Biochemist: The target is a Paenibacillus tail fiber protein, or possibly one domain of it: MPNFDVFGNINSPVVTEGIGGNGIRSGVLYYANTNPQNTSGSTSFLALQLSNPTTAVRQARIVRVFGGAFTNTILHYIRNGTLNGGVTLNAYNGNFSYPDISQMIPTFIATNSGNPVTGGVTLASFIQVGGPVTNEVDGRVMLSPGDRFIVLLQNAVAGNNIQSIAINWIEK

The starting design is a 65-residue minibinder: SLREYFRELLEDFSAAELEQILENAEDNPEFFIQLLAQANPDGEDPEEAFEEFAEALEEFIKEEQ

This is the structural model for those sequences.
Amino acid sequence: MPNFDVFGNINSPVVTEGIGGNGIRSGVLYYANTNPQNTSGSTSFLALQLSNPTTAVRQARIVRVFGGAFTNTILHYIRNGTLNGGVTLNAYNGNFSYPDISQMIPTFIATNSGNPVTGGVTLASFIQVGGPVTNEVDGRVMLSPGDRFIVLLQNAVAGNNIQSIAINWIEK
Amino acid sequence: SLREYFRELLEDFSAAELEQILENAEDNPEFFIQLLAQANPDGEDPEEAFEEFAEALEEFIKEEQ
């Protein structure tokens, strides 16, 4: 699936798909977040995965990654890795005009026992010195049914590091 | 206590690392206030918790020197 149109859609108004449908369709903006999680030690990680299940009929375009840490961490974006374990989060609808339910499955894990992600392709890695992070993906990552996107914070200190990840995405 | 919680949270850092965390907190107070508030939702006023956090860091930096 080509990803070439996603930047145009990031700045468009969010439009709910349809209860009552009129043939005009636009994306619905969703959010998920891990809340702050304590990770401890140099083999500790916080991961947030967004999964588009094979049974879904929508695509998801990743807009922005938010987060941060008390101190040094390394942020990775991973295409189609496997998140080992974790718990499902709520996907919160950002469009108050109509109720809609996300078809995407956000999952997170915080662990001190090594990297919870296997496989996939690392698309980007960013060294972070602590404080807030906002990183515009700008729709360059699009998930079709069966695709997964993982945001991974790798603690870069030996002690405790409180970290958080949130993402938002548009479903069409 | 909140000071005991911060001592456990911060116990494995050198003085230089604690100084970096304090600098991060001073540069980004709203971020740290929010993180501390969410980490301890039943606790004290988030701004008071942040002030206690900063005071704890200053104390612990002195202890590690």

What does the site look like?

Structural biologist: It is a patch of strands and loops. Binder F32 and L35 in helix 3 and F53 in helix 4 gather around target F70, while binder F31 covers a glycine-rich surface nearby. Binder N24 hydrogen-bonds to the target's backbone, and helix 1 makes backbone hydrogen bonds to target N160. All structures and binding effects here are model predictions, so experiments might show something different.

Biochemist: Each step mutates the best design so far, which we call the reference. Is the interaction likely to be reinforced by F31→S?

Structural biologist: No, likely badly undermined. The phenylalanine lies against target G68, A69, G131 and P132, and with serine there is no reliable bound arrangement. Such small target residues probably leave room that a broad ring fills and serine cannot.

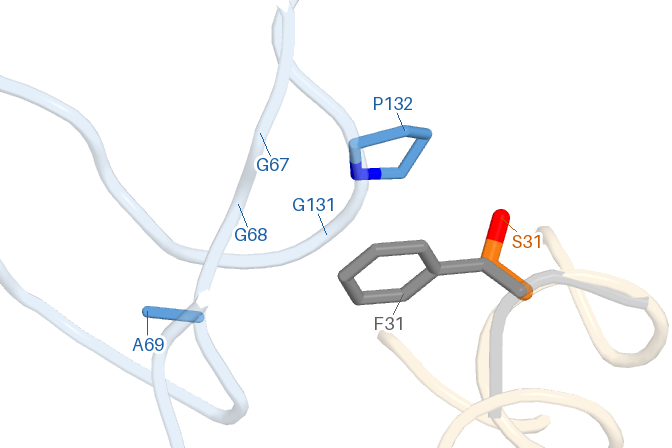
F31→S overlaid on the reference pose near target G68, A69, G131 and P132, with the old side chain gray, the new one orange and target residues blue. Each close-up shows one of several predicted models, with close polar atoms joined by dashes; the text follows the consensus of the predictions, so the two can differ.

Biochemist: Does F53→P tend to improve or spoil predicted binding?

Structural biologist: It is predicted to spoil it severely. F53 rests against target F70, and the variant cannot be placed with confidence. Proline removes the aromatic contact and may also distort helix 4.

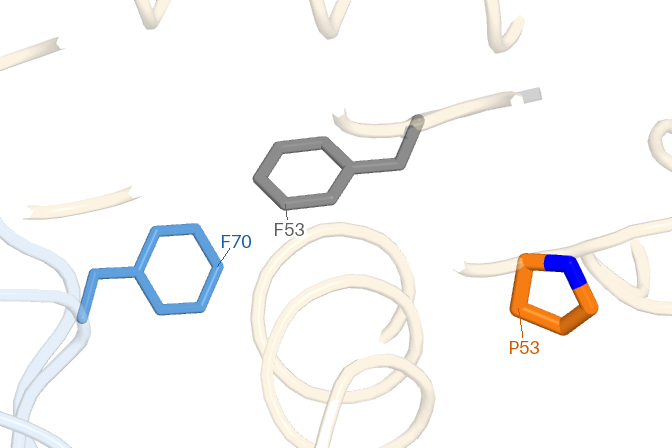
F53→P overlaid on the reference pose beside target F70.

Biochemist: Is the variant with F13→V and Q38→R predicted to bind more weakly than the reference, or more strongly?

Structural biologist: More weakly, the model predicts. F13, in a binder loop, touches target V157, G159 and N160, while Q38 in helix 3 meets target P36. The variant's placement is uncertain. Valine has less reach and arginine adds bulk and charge, so either could be responsible.

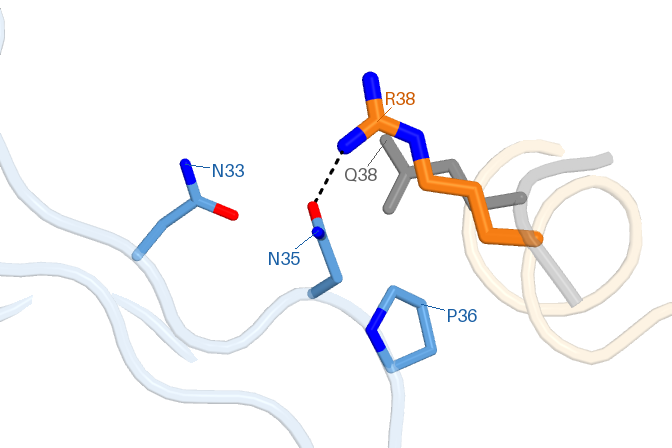
Q38→R near target N33, N35 and P36.

Biochemist: Tell me what N28→Y with L35→M does to computed affinity.

Structural biologist: The pair raises predicted affinity. Loop residue N28 touches only target P132, whereas tyrosine also covers G131. Methionine keeps leucine's contacts with target P36 and F70 and extends to I162, Q163 and S164. A flat ring plausibly suits the exposed glycine, and a longer, flexible chain can reach the neighbouring strand. Their contributions cannot be separated, and both enter the reference.

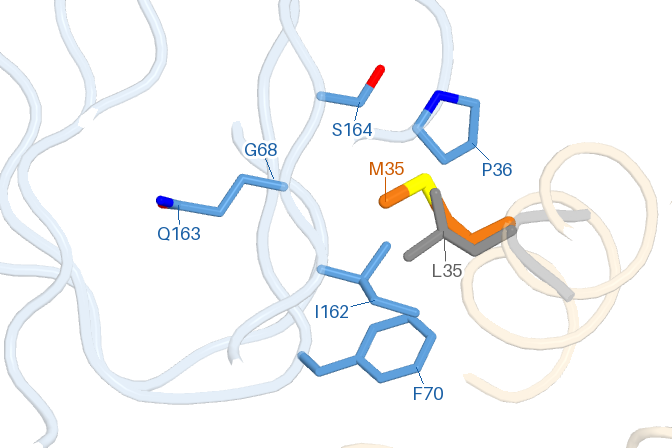
L35→M among target P36, F70, I162, Q163 and S164.

Biochemist: Is the F31→L version expected to be a better binder than this reference?

Structural biologist: No, it is modelled as a much poorer one, with no dependable pose. Leucine is hydrophobic too, so that property alone seems insufficient. The surface around target G68 and G131 appears to favor a flat ring.

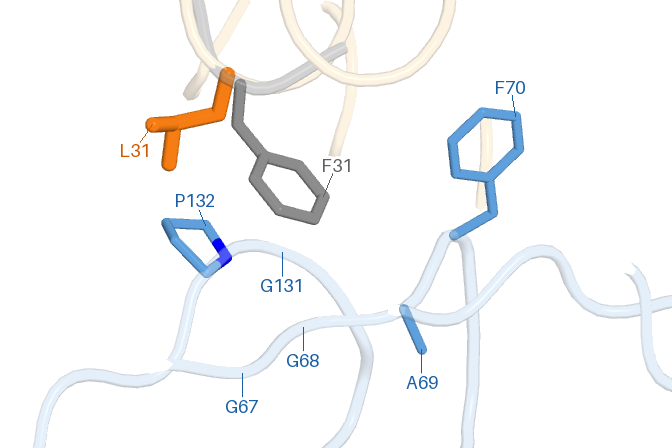
F31→L overlaid on the reference pose near target G68, A69, G131 and P132.

Biochemist: Are I21→Y and M35→N together likely to reinforce the interaction?

Structural biologist: No, they likely undermine it greatly. I21 in helix 2 touches target T71, and M35 spans target P36, F70 and the I162 strand. No convincing complex emerges for the variant. Asparagine may be too short and polar for that span, or tyrosine may crowd target T71.

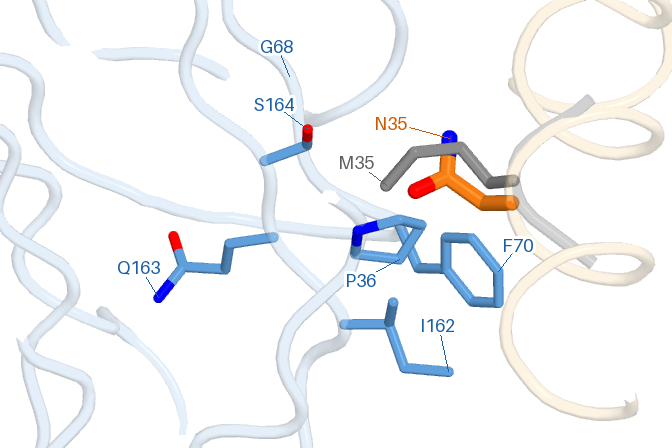
M35→N overlaid on the reference pose near target P36, F70 and I162.

Biochemist: Does E8→D with L36→R improve modelled binding or spoil it?

Structural biologist: The prediction is that it spoils it badly. In the reference, E8 makes a backbone hydrogen bond to target N160 and L36 lies against target F70. The variant's contacts are unresolved. Placing a charge beside that aromatic ring could be costly, though the aspartate may contribute too.

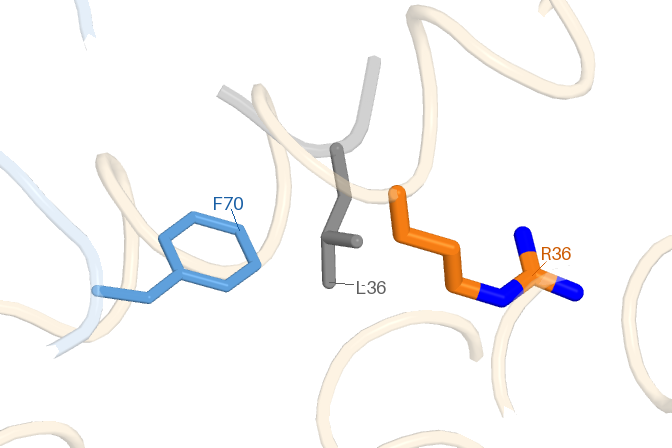
L36→R overlaid on the reference pose beside target F70.

Biochemist: Would N24→D make predicted binding weaker or stronger?

Structural biologist: Much weaker, most likely. From helix 2, N24 hydrogen-bonds to the backbone of target F70 and V129 and touches G130. Aspartate yields no trustworthy pose despite its similar shape. It lacks the amide hydrogen-bond donor, and its charge would probably sit poorly against backbone carbonyls.

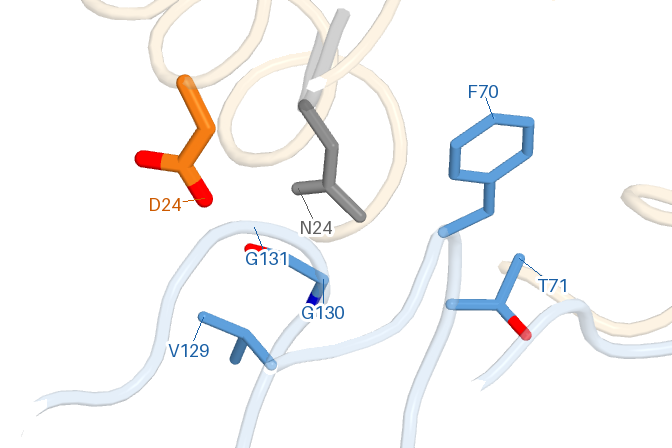
N24→D near target F70, V129 and G130.

Biochemist: Tell me how F31→V with F32→V affects expected affinity.

Structural biologist: Computed affinity falls sharply. This removes both the ring over the target's glycine-rich surface and a ring against target F70, and the binder has no clear placement. Valines cover less area and are less favorable in a helix, and either effect could matter.

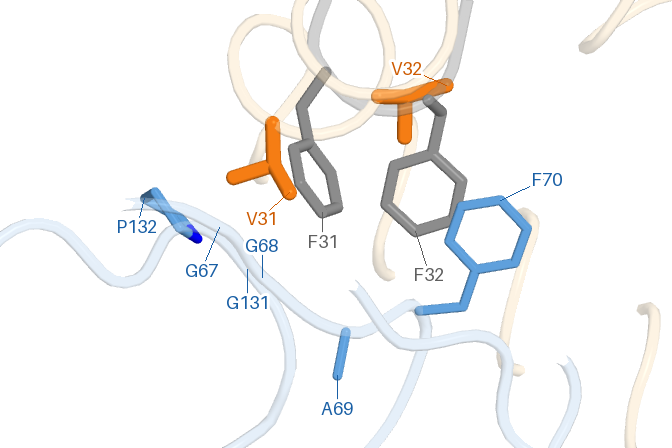
F31→V and F32→V near target G68, A69, F70, G131 and P132.

Biochemist: Are K62→Q and E64→K expected to make a better binder than the reference?

Structural biologist: No, a far poorer one is predicted. Neither original residue, both in helix 4, touches the target consistently, yet the variant has no reliable pose. The contacts do not explain this.

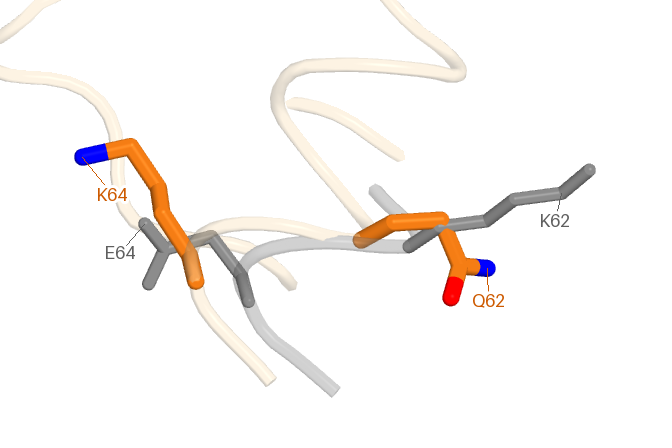
K62→Q and E64→K, with no target residue close enough to draw.

Biochemist: Is A39→M likely to reinforce the interaction?

Structural biologist: Yes, it is likely reinforced. The alanine in helix 3 only grazes target P36, whereas methionine settles against both P36 and I162. The longer chain seems to fill unused hydrophobic space next to binder M35. M39 joins Y28 and M35 in the reference.

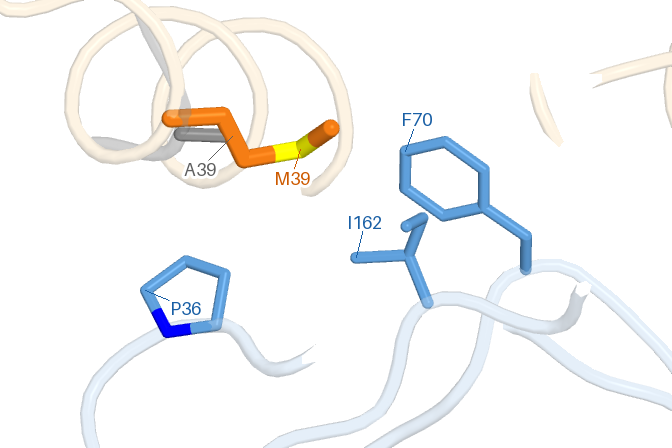
A39→M near target P36, F70 and I162.

Biochemist: Does F53→Y tend to help predicted binding or spoil it?

Structural biologist: It tends to spoil it in the model. Tyrosine still meets target F70, which binder F31 now touches too. However, binder L9 loses target I162, and binder N24 loses its hydrogen bond to target V129. Accommodating the hydroxyl may disturb the fit elsewhere.

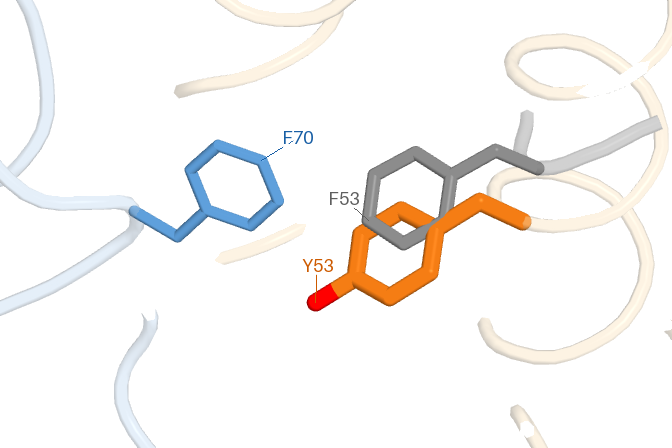
F53→Y beside target F70.

Biochemist: Would the variant with E8→K and Q38→M be expected to bind more weakly or more strongly?

Structural biologist: Far more weakly, by prediction. M38 keeps target P36 and adds N35, but K8 loses the backbone bond to target N160. Binder L9 also stops packing against target N160, binder N24 loses its bond to target V129, and binder M35 loses target Q163. The local gain seems outweighed, though neither mutation can be singled out.

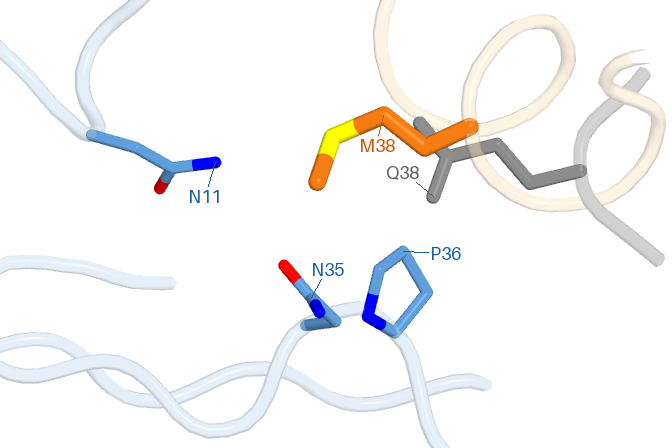
Q38→M near target N11, N35 and P36.

Biochemist: Tell me what E8→P does to modelled affinity.

Structural biologist: It greatly lowers expected affinity. Both binder positions 8 and 9 lose their backbone bonds to target N160, and L9 no longer lies against target N160 or I162. Proline probably distorts helix 1. New contacts from binder I21 to target F70 and binder F31 to target G67 do not appear to compensate.

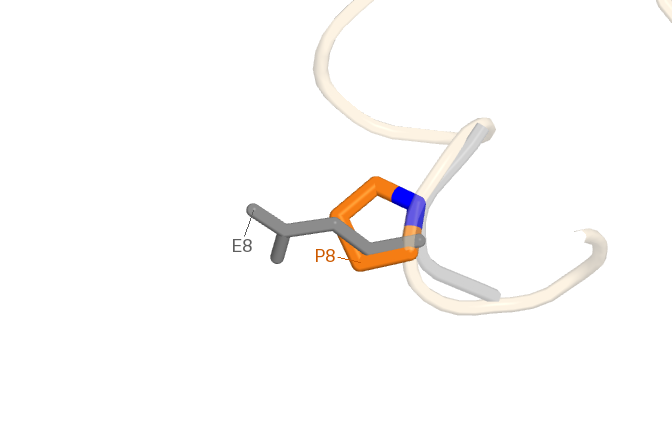
E8→P with the reference binder overlaid on the new pose and no target residue close enough to draw.

Biochemist: Is the L9→Q version modelled as a better binder?

Structural biologist: No, it is predicted to be poorer. Glutamine gives up leucine's backbone bond to target N160 and its packing against N160 and I162. The binder shifts: its F13 leaves target V157 and G159, and its N24 loses target V129. Some contacts form, including a hydrogen bond from binder Q38 to target N33, but the nonpolar leucine seems to anchor this edge better.

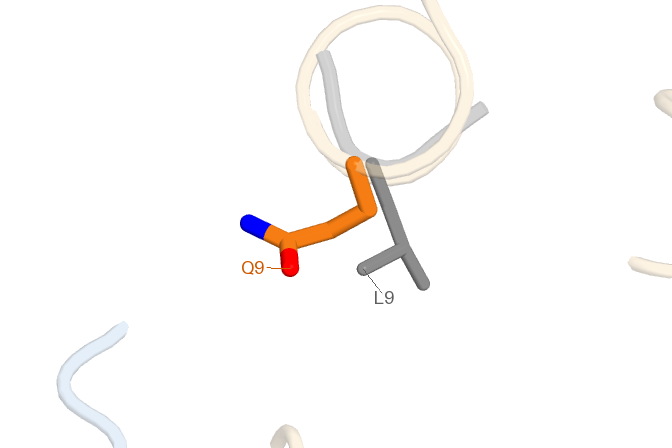
L9→Q with the reference binder overlaid on the new pose and no target residue within drawing range.

Biochemist: Is the interaction likely to be reinforced by D12→N with L36→I?

Structural biologist: No, likely heavily undermined. Binder loop position 12 trades a glancing contact with target G159 for one with N160, and position 36 only brushes target F70 before and after. Binder E17 gains a hydrogen bond to the backbone of target G159, but binder F13 loses target V157 and G159, and binder L9 stops packing against target N160. The harm may therefore be indirect.

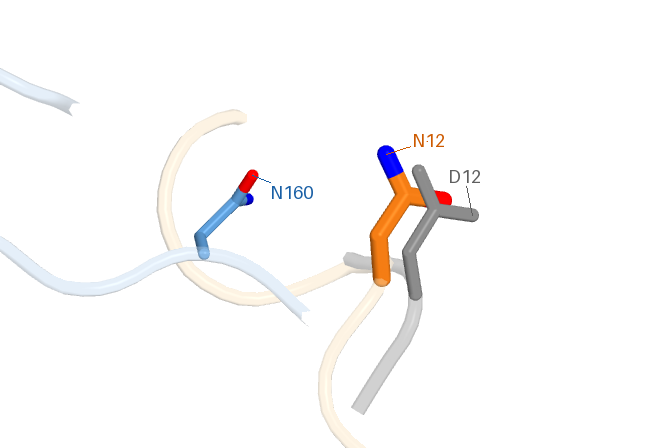
D12→N beside target N160, with the reference binder overlaid on the new pose.

Biochemist: Does F53→E improve or spoil computed binding?

Structural biologist: It is expected to spoil it severely. A charge replaces the ring beside target F70, and no credible pose remains. Together with proline and tyrosine, this suggests a preference for a wholly nonpolar ring here.

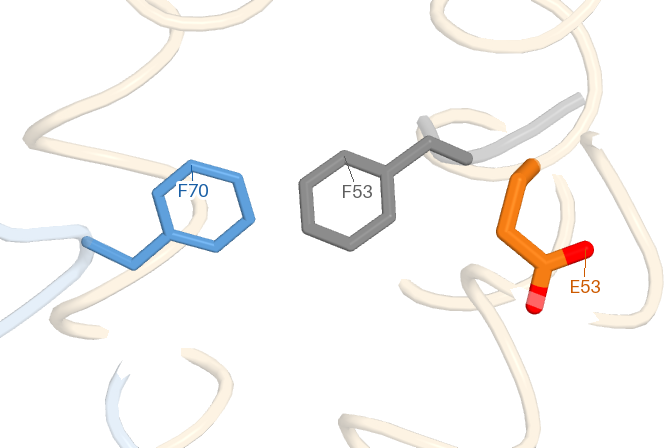
F53→E beside target F70.

Biochemist: Is S1→G with E17→D predicted to give weaker or stronger binding?

Structural biologist: Weaker, by prediction. The binder's first residue has no lasting target contact either way. In helix 2, D17 reaches target V157, which E17 does not, while binder F13 loses that same partner. Aspartate may be a poor substitute for a ring against valine, although this step does not isolate it.

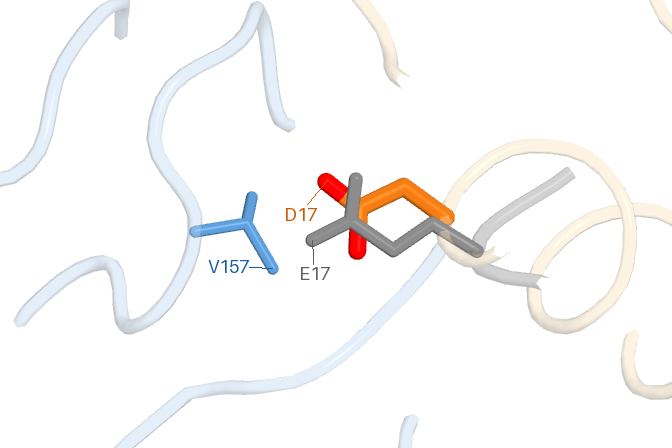
E17→D beside target V157.

Biochemist: Tell me what L18→T with F60→L does to predicted affinity.

Structural biologist: It lowers modelled affinity. These positions, in helices 2 and 4, have no persistent target contact before or after. Binder I21 and F31 gain target F70 and G67 respectively, but binder L9 loses target N160 and binder F13 loses target V157. Smaller side chains might alter how the binder's helices support that edge.

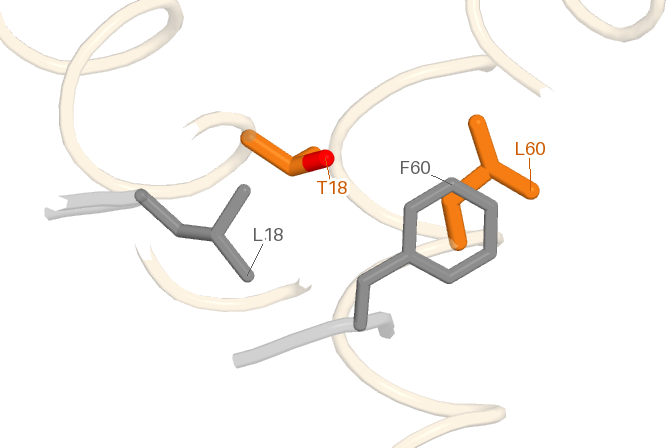
L18→T and F60→L, with no target residue near enough to show.

Biochemist: Which design comes out best overall?

Structural biologist: The one carrying N28→Y, L35→M and A39→M. It is predicted to be far better than the start, with a confidently modelled interface: SLREYFRELLEDFSAAELEQILENAEDYPEFFIQMLAQMNPDGEDPEEAFEEFAEALEEFIKEEQ

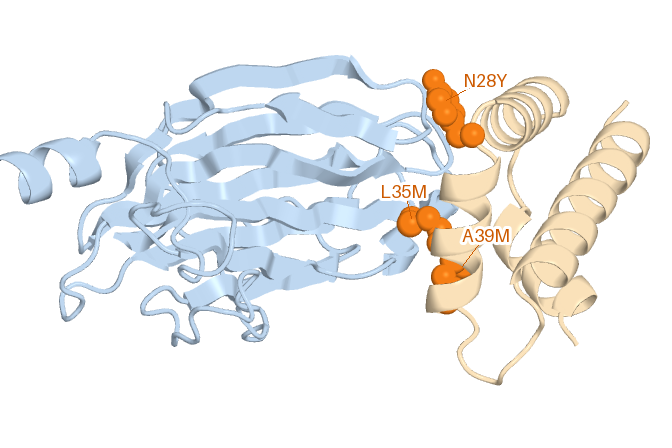
The whole final complex, with the target pale blue, the binder pale orange and the side chains changed from the start as orange spheres.

Biochemist: So what does this target want from a binder?

Structural biologist: The predictions favor phenylalanine at binder position 31 over the glycine-rich surface, and nonpolar packing around target F70 from binder F32, M35 and F53. They favor long, flexible hydrophobic chains at 35 and 39, reaching target P36 and I162, and tyrosine at 28 over target G131 and P132, although the gains at 28 and 35 are only seen together. Binder N24 supplies a neutral amide for the target backbone, while binder E8, L9 and F13 hold the edge around target N160.

They disfavor smaller side chains at 31, charge at 24, polar groups at 9 or 53, and proline at 8 or 53. They also argue against gaining a new contact at the expense of those that binder L9, F13 and N24 already make.